# Mutating a minibinder against a RelE/ParE family toxin

The target is a type II toxin-antitoxin system RelE/ParE family toxin from the Parcubacteria group.

Target sequence: MAAKPLLFSEQALVDLQRFVRYYEEAFFELYRDSGVWNEELIIQNYRESARALYLTILHEIEKRLAQWKVLGRKTTTQQKELCFYVGDRLVIVRYIDNRRRRVRVVASIAIDRKPIIF

Starting binder sequence: DELEEEIEKAIEFYKEKVKEYSGSKSPKEVLNALTEEYVEENGISKKEAANLLILALIRIIFLQ

Co-folded model of the target and the binder:
């Protein structure tokens, strides 16, 4: 088994953090004025659930891109785009192969931000 | 005590009932209506119902 060095750019890490926090304000707003909530339990469950999805997405990215296979389609001269689903949630990953340094760099990650159904 | 079972029941309730309210009410109004109905059907406190429905929604968003 040959491991290919897979690196994540600063933008890719920011993309993941933004996804995790995208719903946070909406959830906290829903219960903040109620006076009928266990804040600690809700916050803990939000963070654990978001982290579980985050780690699943990371695992799926690493599984697909940590090999010397060319995957997805070319979007620019140097950049390629791979699309896949985690559950019913579309994930789009853009990456660059740096042949001189023999590393693959994840440049950005877009994750479907499904609306909260009300 | 089986919190996971209670959350799963709340998830099924949310999915079934939210269609009756969506499109015509604000998010808080929908949650309040679902909470009141959940209290009535399950005989639990308003605090407990509200917490279960928020937990259910978290699961629907992230773990569907």

Every structure and outcome here is a computational prediction, and none has been measured experimentally.

## K47E + N51G

What happens when the binder's third helix has one charge reversed and one side chain removed?

Result: The pair is predicted to be beneficial, and this mutant becomes the incumbent, the best design so far. K47 only grazes target G35, whereas E47 lies against G35, V36 and W37 and forms a backbone-to-backbone hydrogen bond with W37. N51 rests on W37, while G51 makes only faint contact nearby. Glycine may leave room for this target loop to approach, but the two contributions cannot be separated.

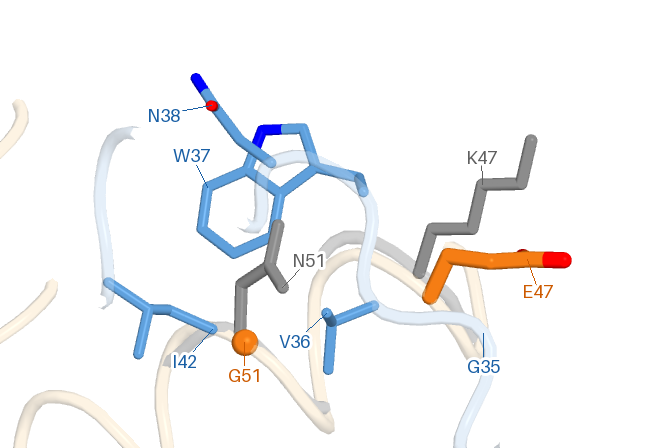
N51G and K47E beside target G35, V36, W37 and I42, with old side chains gray, new ones orange and target residues blue. Dashes in these pictures mark polar contacts in a single prediction; the description keeps to bonds found in a majority of the models.

## I54T + I58V

Can two isoleucines on the third helix be made smaller?

Result: A large reduction in affinity is expected, so the incumbent stays. I54 contacts target Y31 and I42, and I58 contacts F27 and Y46. The mutant cannot be placed reliably on the target. Both mutations remove carbon and threonine adds a hydroxyl, which probably suits this hydrophobic patch poorly.

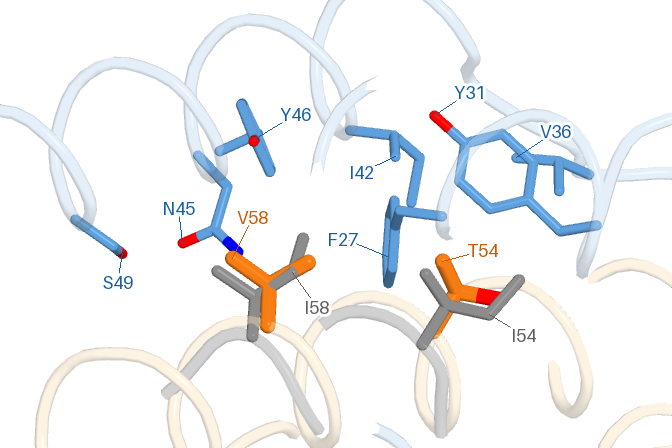
I58V and I54T with target F27, Y31, I42 and Y46.

## L34Y + Q64W

What do aromatic rings do in the second helix and at the binder's C-terminus?

Result: This mutant is inferior by the score and is dropped. Y34 meets target F118 as leucine does, and W64, like glutamine, only skims target D88. Binder L63 loses its contact with target S49. The extra bulk finds no new partner, though either mutation could be responsible.

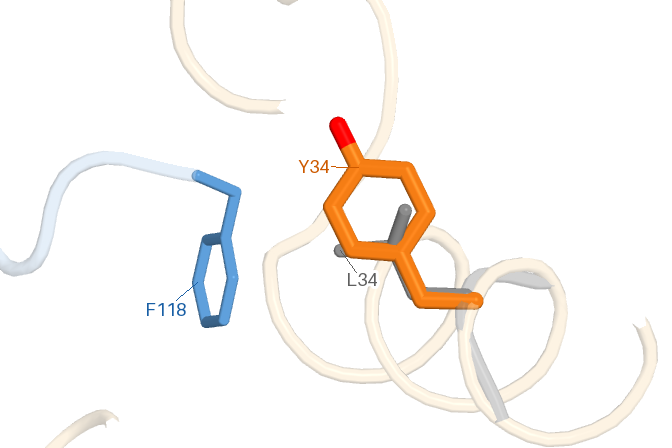
L34Y next to target F118.

## L3F

Does it matter whether the first helix presents leucine or phenylalanine here?

Result: The mutation is predicted to be neutral, and L3 is retained. Leucine touches target L41, and phenylalanine reaches W37 as well. An added contact, then, need not improve a design.

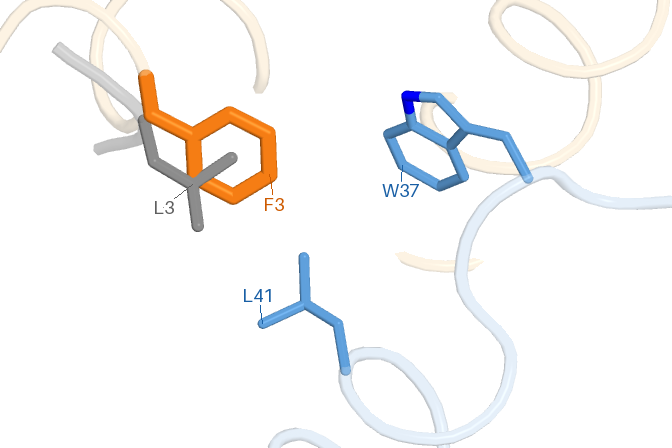
L3F with target W37 and L41.

## E48K + I61V

How does the third helix respond to another charge reversal and a shorter branched side chain?

Result: The mutant is superior by the score and takes over as the incumbent. E48 hardly reaches target W37, but K48 lies against it, plausibly because lysine's long aliphatic chain suits the indole ring. V61 keeps isoleucine's contacts with target Y23, F27 and I116, and its backbone hydrogen bond to R89. Only position 48 shows an altered contact, but that does not establish which mutation helps.

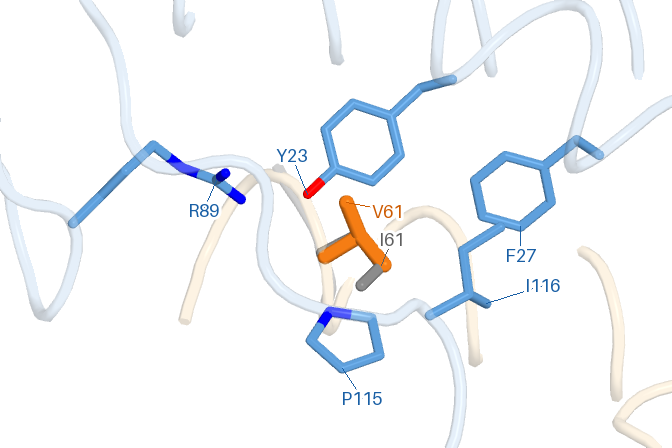
I61V among target Y23, F27, R89 and I116.

## I58L + R59H

What follows from swapping isoleucine for its isomer and the adjacent arginine for histidine?

Result: The combination is predicted to be strongly deleterious and is set aside. L58 keeps target F27 and Y46 and adds N45. R59 hydrogen-bonds to that same N45, whereas the shorter histidine has no stable partner. The missing bond, the altered shape at 58, or both could account for the drop.

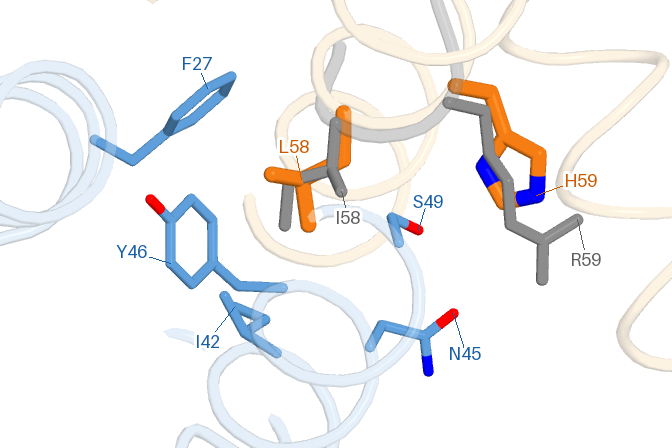
I58L and R59H near target F27, N45 and Y46.

## I58F

How does a ring fare at binder position 58?

Result: It is expected to reduce affinity, so I58 remains. Phenylalanine extends isoleucine's contacts with target F27 and Y46 to I42 and N45, but binder I54 loses its hold on I42. The ring seems to crowd a site that is already well filled.

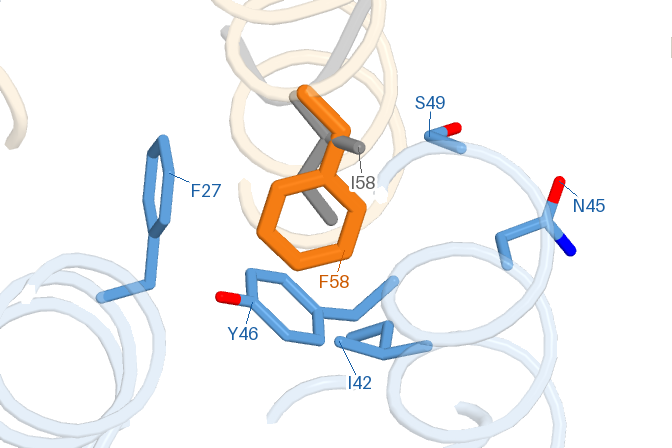
I58F with target F27, I42, N45 and Y46.

## L55F + V61I

What if position 55 becomes aromatic while 61 returns to isoleucine?

Result: By the score this mutant is far inferior, and the incumbent stands. F55 keeps target I42 and N45 but trades W37 for L41, while I61 has the same partners as valine. Elsewhere, binder L3 loses target L41, binder L52 gains W37, and binder I58 gains N45. This reshuffling suggests that the ring disturbs its neighbors, although a cost from V61I cannot be excluded.

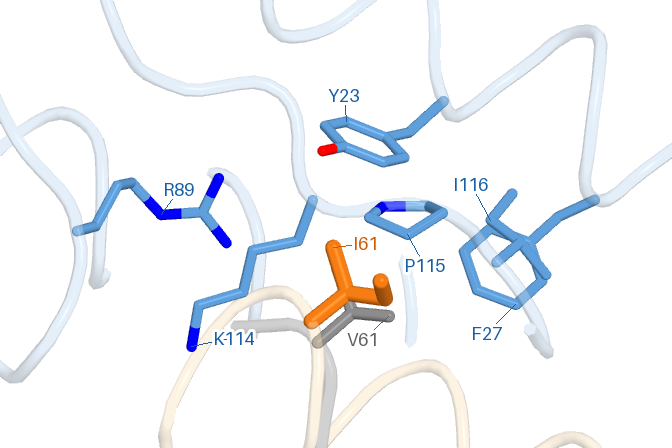
V61I with target Y23, F27, R89 and I116.

## E47I + I54L

What comes of a hydrophobic residue at binder position 47 together with leucine at 54?

Result: The prediction is strongly deleterious, and neither mutation is kept. I47 still touches target V36 and W37, but gives up G35 and the backbone hydrogen bond to W37. In the incumbent, I54 contacts target L30, Y31 and I42, whereas L54 misses L30. Binder L55 also loses W37. Both the loop contact and the central packing appear to loosen.

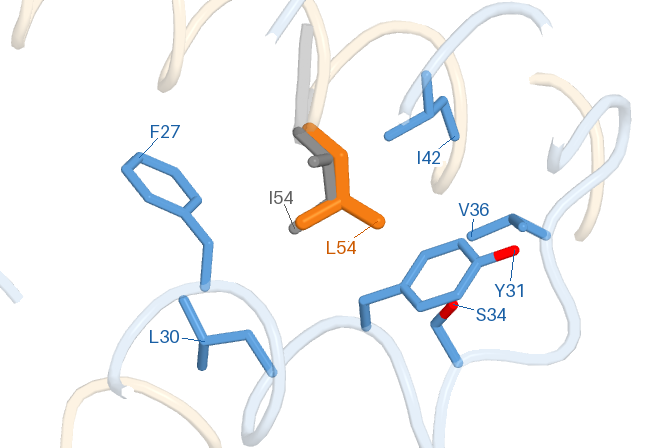
I54L with target L30, Y31 and I42.

## Q64Y

Does tyrosine at the binder's last position make a difference?

Result: Predicted affinity is essentially unchanged, so Q64 stays. Glutamine brushes target D88, and tyrosine brushes D88 and K114. This terminus probably lies too far out to contribute much.

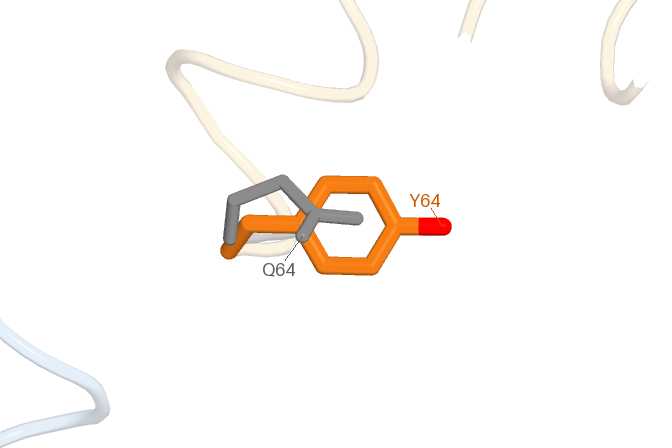
Q64Y, with no target residue close enough to be drawn.

## K28R + I54F

How do arginine in the second helix and phenylalanine in the third perform together?

Result: They are expected to reduce affinity sharply and are discarded. K28 hydrogen-bonds to the backbone of target E29, L30 and R32. Arginine keeps only the E29 bond and leans on L30, so the same charge does not give the same geometry. F54 retains target L30, Y31 and I42, and its contacts reveal no fault, although its bulk may matter.

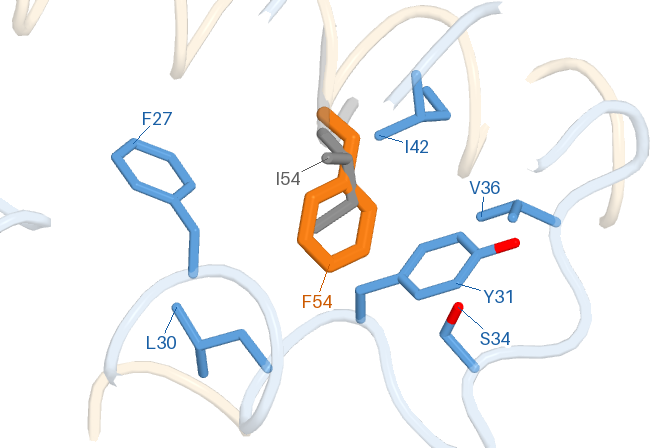
I54F with target L30, Y31 and I42.

## K28I

What happens when binder position 28 becomes hydrophobic?

Result: The mutant is inferior by the score, leaving K28 in place. Isoleucine rests on target L30 but cannot donate the side-chain hydrogen bonds that lysine makes to the backbone of E29, L30 and R32. A compact ammonium group is likely a better match for these carbonyls at the end of a target helix.

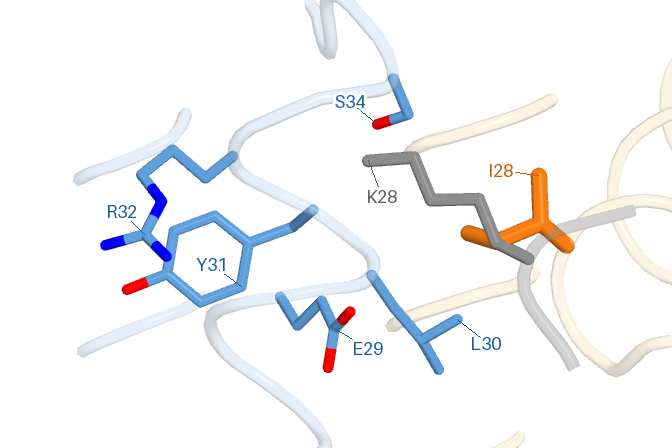
K28I beside target E29, L30 and R32.

## I58L + Q64M

How does leucine at 58 behave when paired with a terminal methionine?

Result: This pairing is predicted to be highly deleterious, and the incumbent is unchanged. L58 again adds target N45 to F27 and Y46, while M64 only grazes target D88 and K114. Binder R59 loses its hydrogen bond to N45, and binder V61 loses target I116. Since position 64 is peripheral and both I58L mutants fare badly, suspicion falls on leucine, though it is not tested alone.

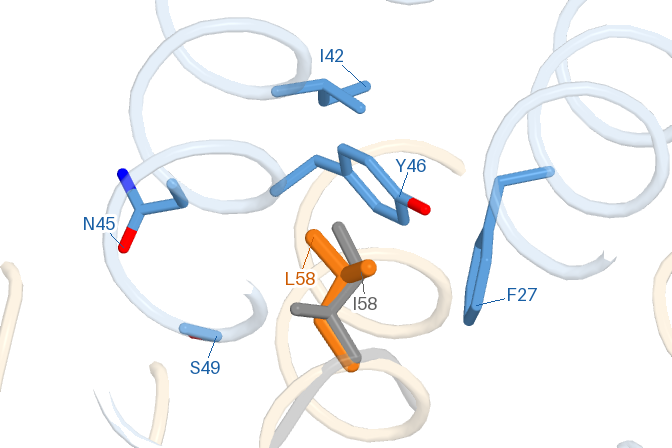
I58L with target F27, N45 and Y46.

## I54L

What does leucine at binder position 54 do by itself?

Result: A steep fall in affinity is predicted, so I54 is kept. Leucine holds target Y31 and I42 but exchanges L30 for F27, while binder L57 and V61 both lose F27. Moving one methyl branch apparently upsets the packing along the helix. This mutation could be enough to explain the earlier E47I + I54L result.

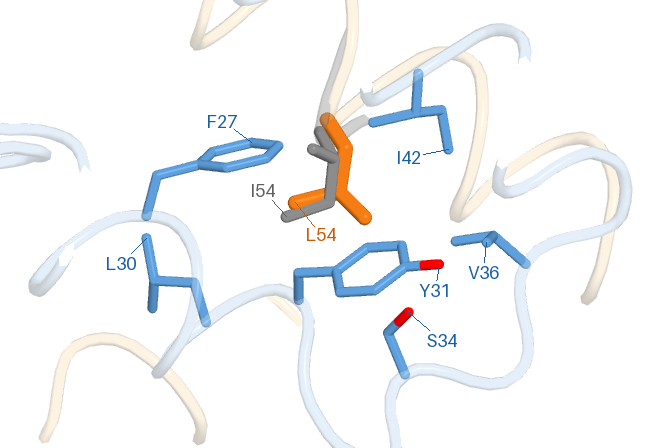
I54L with target F27, L30, Y31 and I42.

## K25L + L55E

What if a binder loop gains a leucine and the third helix gains an acid?

Result: The mutant is far inferior by the score and is not adopted. K25 scarcely meets target F118, whereas L55 sits against W37, I42 and N45. No trustworthy bound arrangement emerges for the mutant. Placing a carboxylate against a largely hydrophobic surface is the likelier cause, but the mutations are not separated.

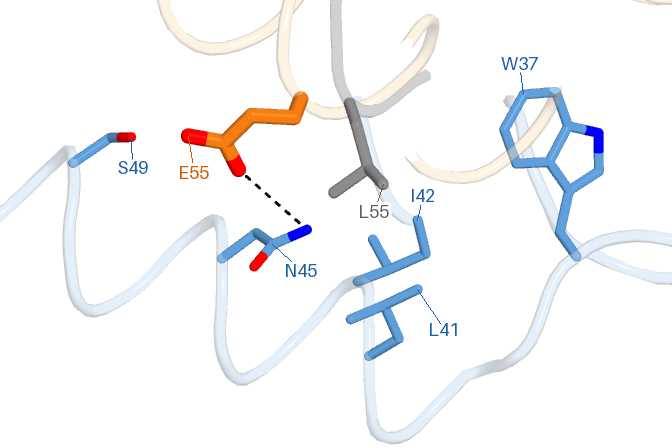
L55E near target W37, I42 and N45.

## L57I

What does the leucine-to-isoleucine swap do at binder position 57?

Result: It is expected to enhance affinity, and this mutant becomes the incumbent. L57 contacts target F27, I116 and I117, while I57 keeps only F27. Elsewhere, binder K28 gains a hydrogen bond to target S34. A small shift in the binder's seating may be responsible, since the local contacts do not explain the gain.

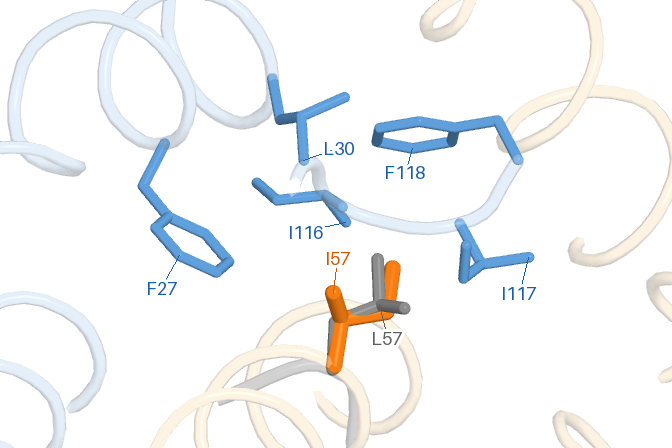
L57I with target F27, I116 and I117.

## The final design

The best design carries K47E + E48K + N51G + L57I + I61V. It is far superior to the start by the score, and its interface is predicted with confidence.

Final binder sequence: DELEEEIEKAIEFYKEKVKEYSGSKSPKEVLNALTEEYVEENGISKEKAAGLLILAIIRIVFLQ

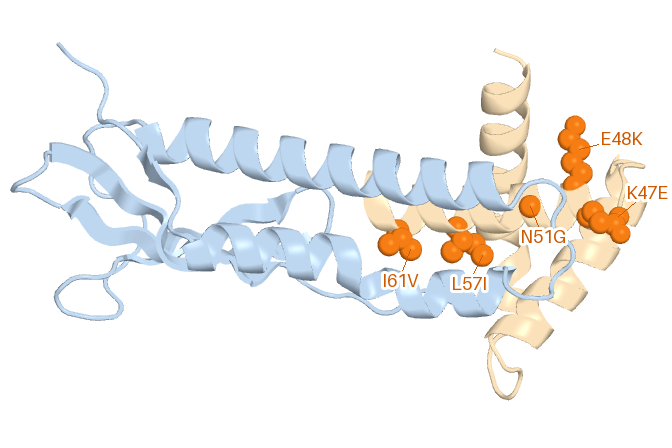
The final complex, with the target pale blue, the binder pale orange and the side chains that differ from the start as orange spheres.

## What does this target want from a binder?

The predictions favor a closely fitted hydrophobic face on the third helix. Binder I54 meets target L30, Y31 and I42, I58 meets F27 and Y46, and L55 meets W37, L41, I42 and N45. Every mutant altering one of these three ranks lower. Isoleucine is preferred to leucine at 57, and valine serves at 61. Binder F62, never varied, lies among target Y23, Y46, S49, A50 and L53, while binder V18, P27 and V30 gather around target F118.

Around this core, the favored design uses K28 to hydrogen-bond to the target backbone and S34, and R59 to bond to target N45. It meets the target's W37 loop with E47, K48 and G51, each introduced as part of a pair.

The predictions argue against resizing or reshaping the side chains at 54 and 58, putting a ring or a charge at 55, and giving up lysine's hydrogen bonds at 28. Rings at 3 and 64 bring no predicted gain. Fit appears to matter more to this target than the number of residues touched.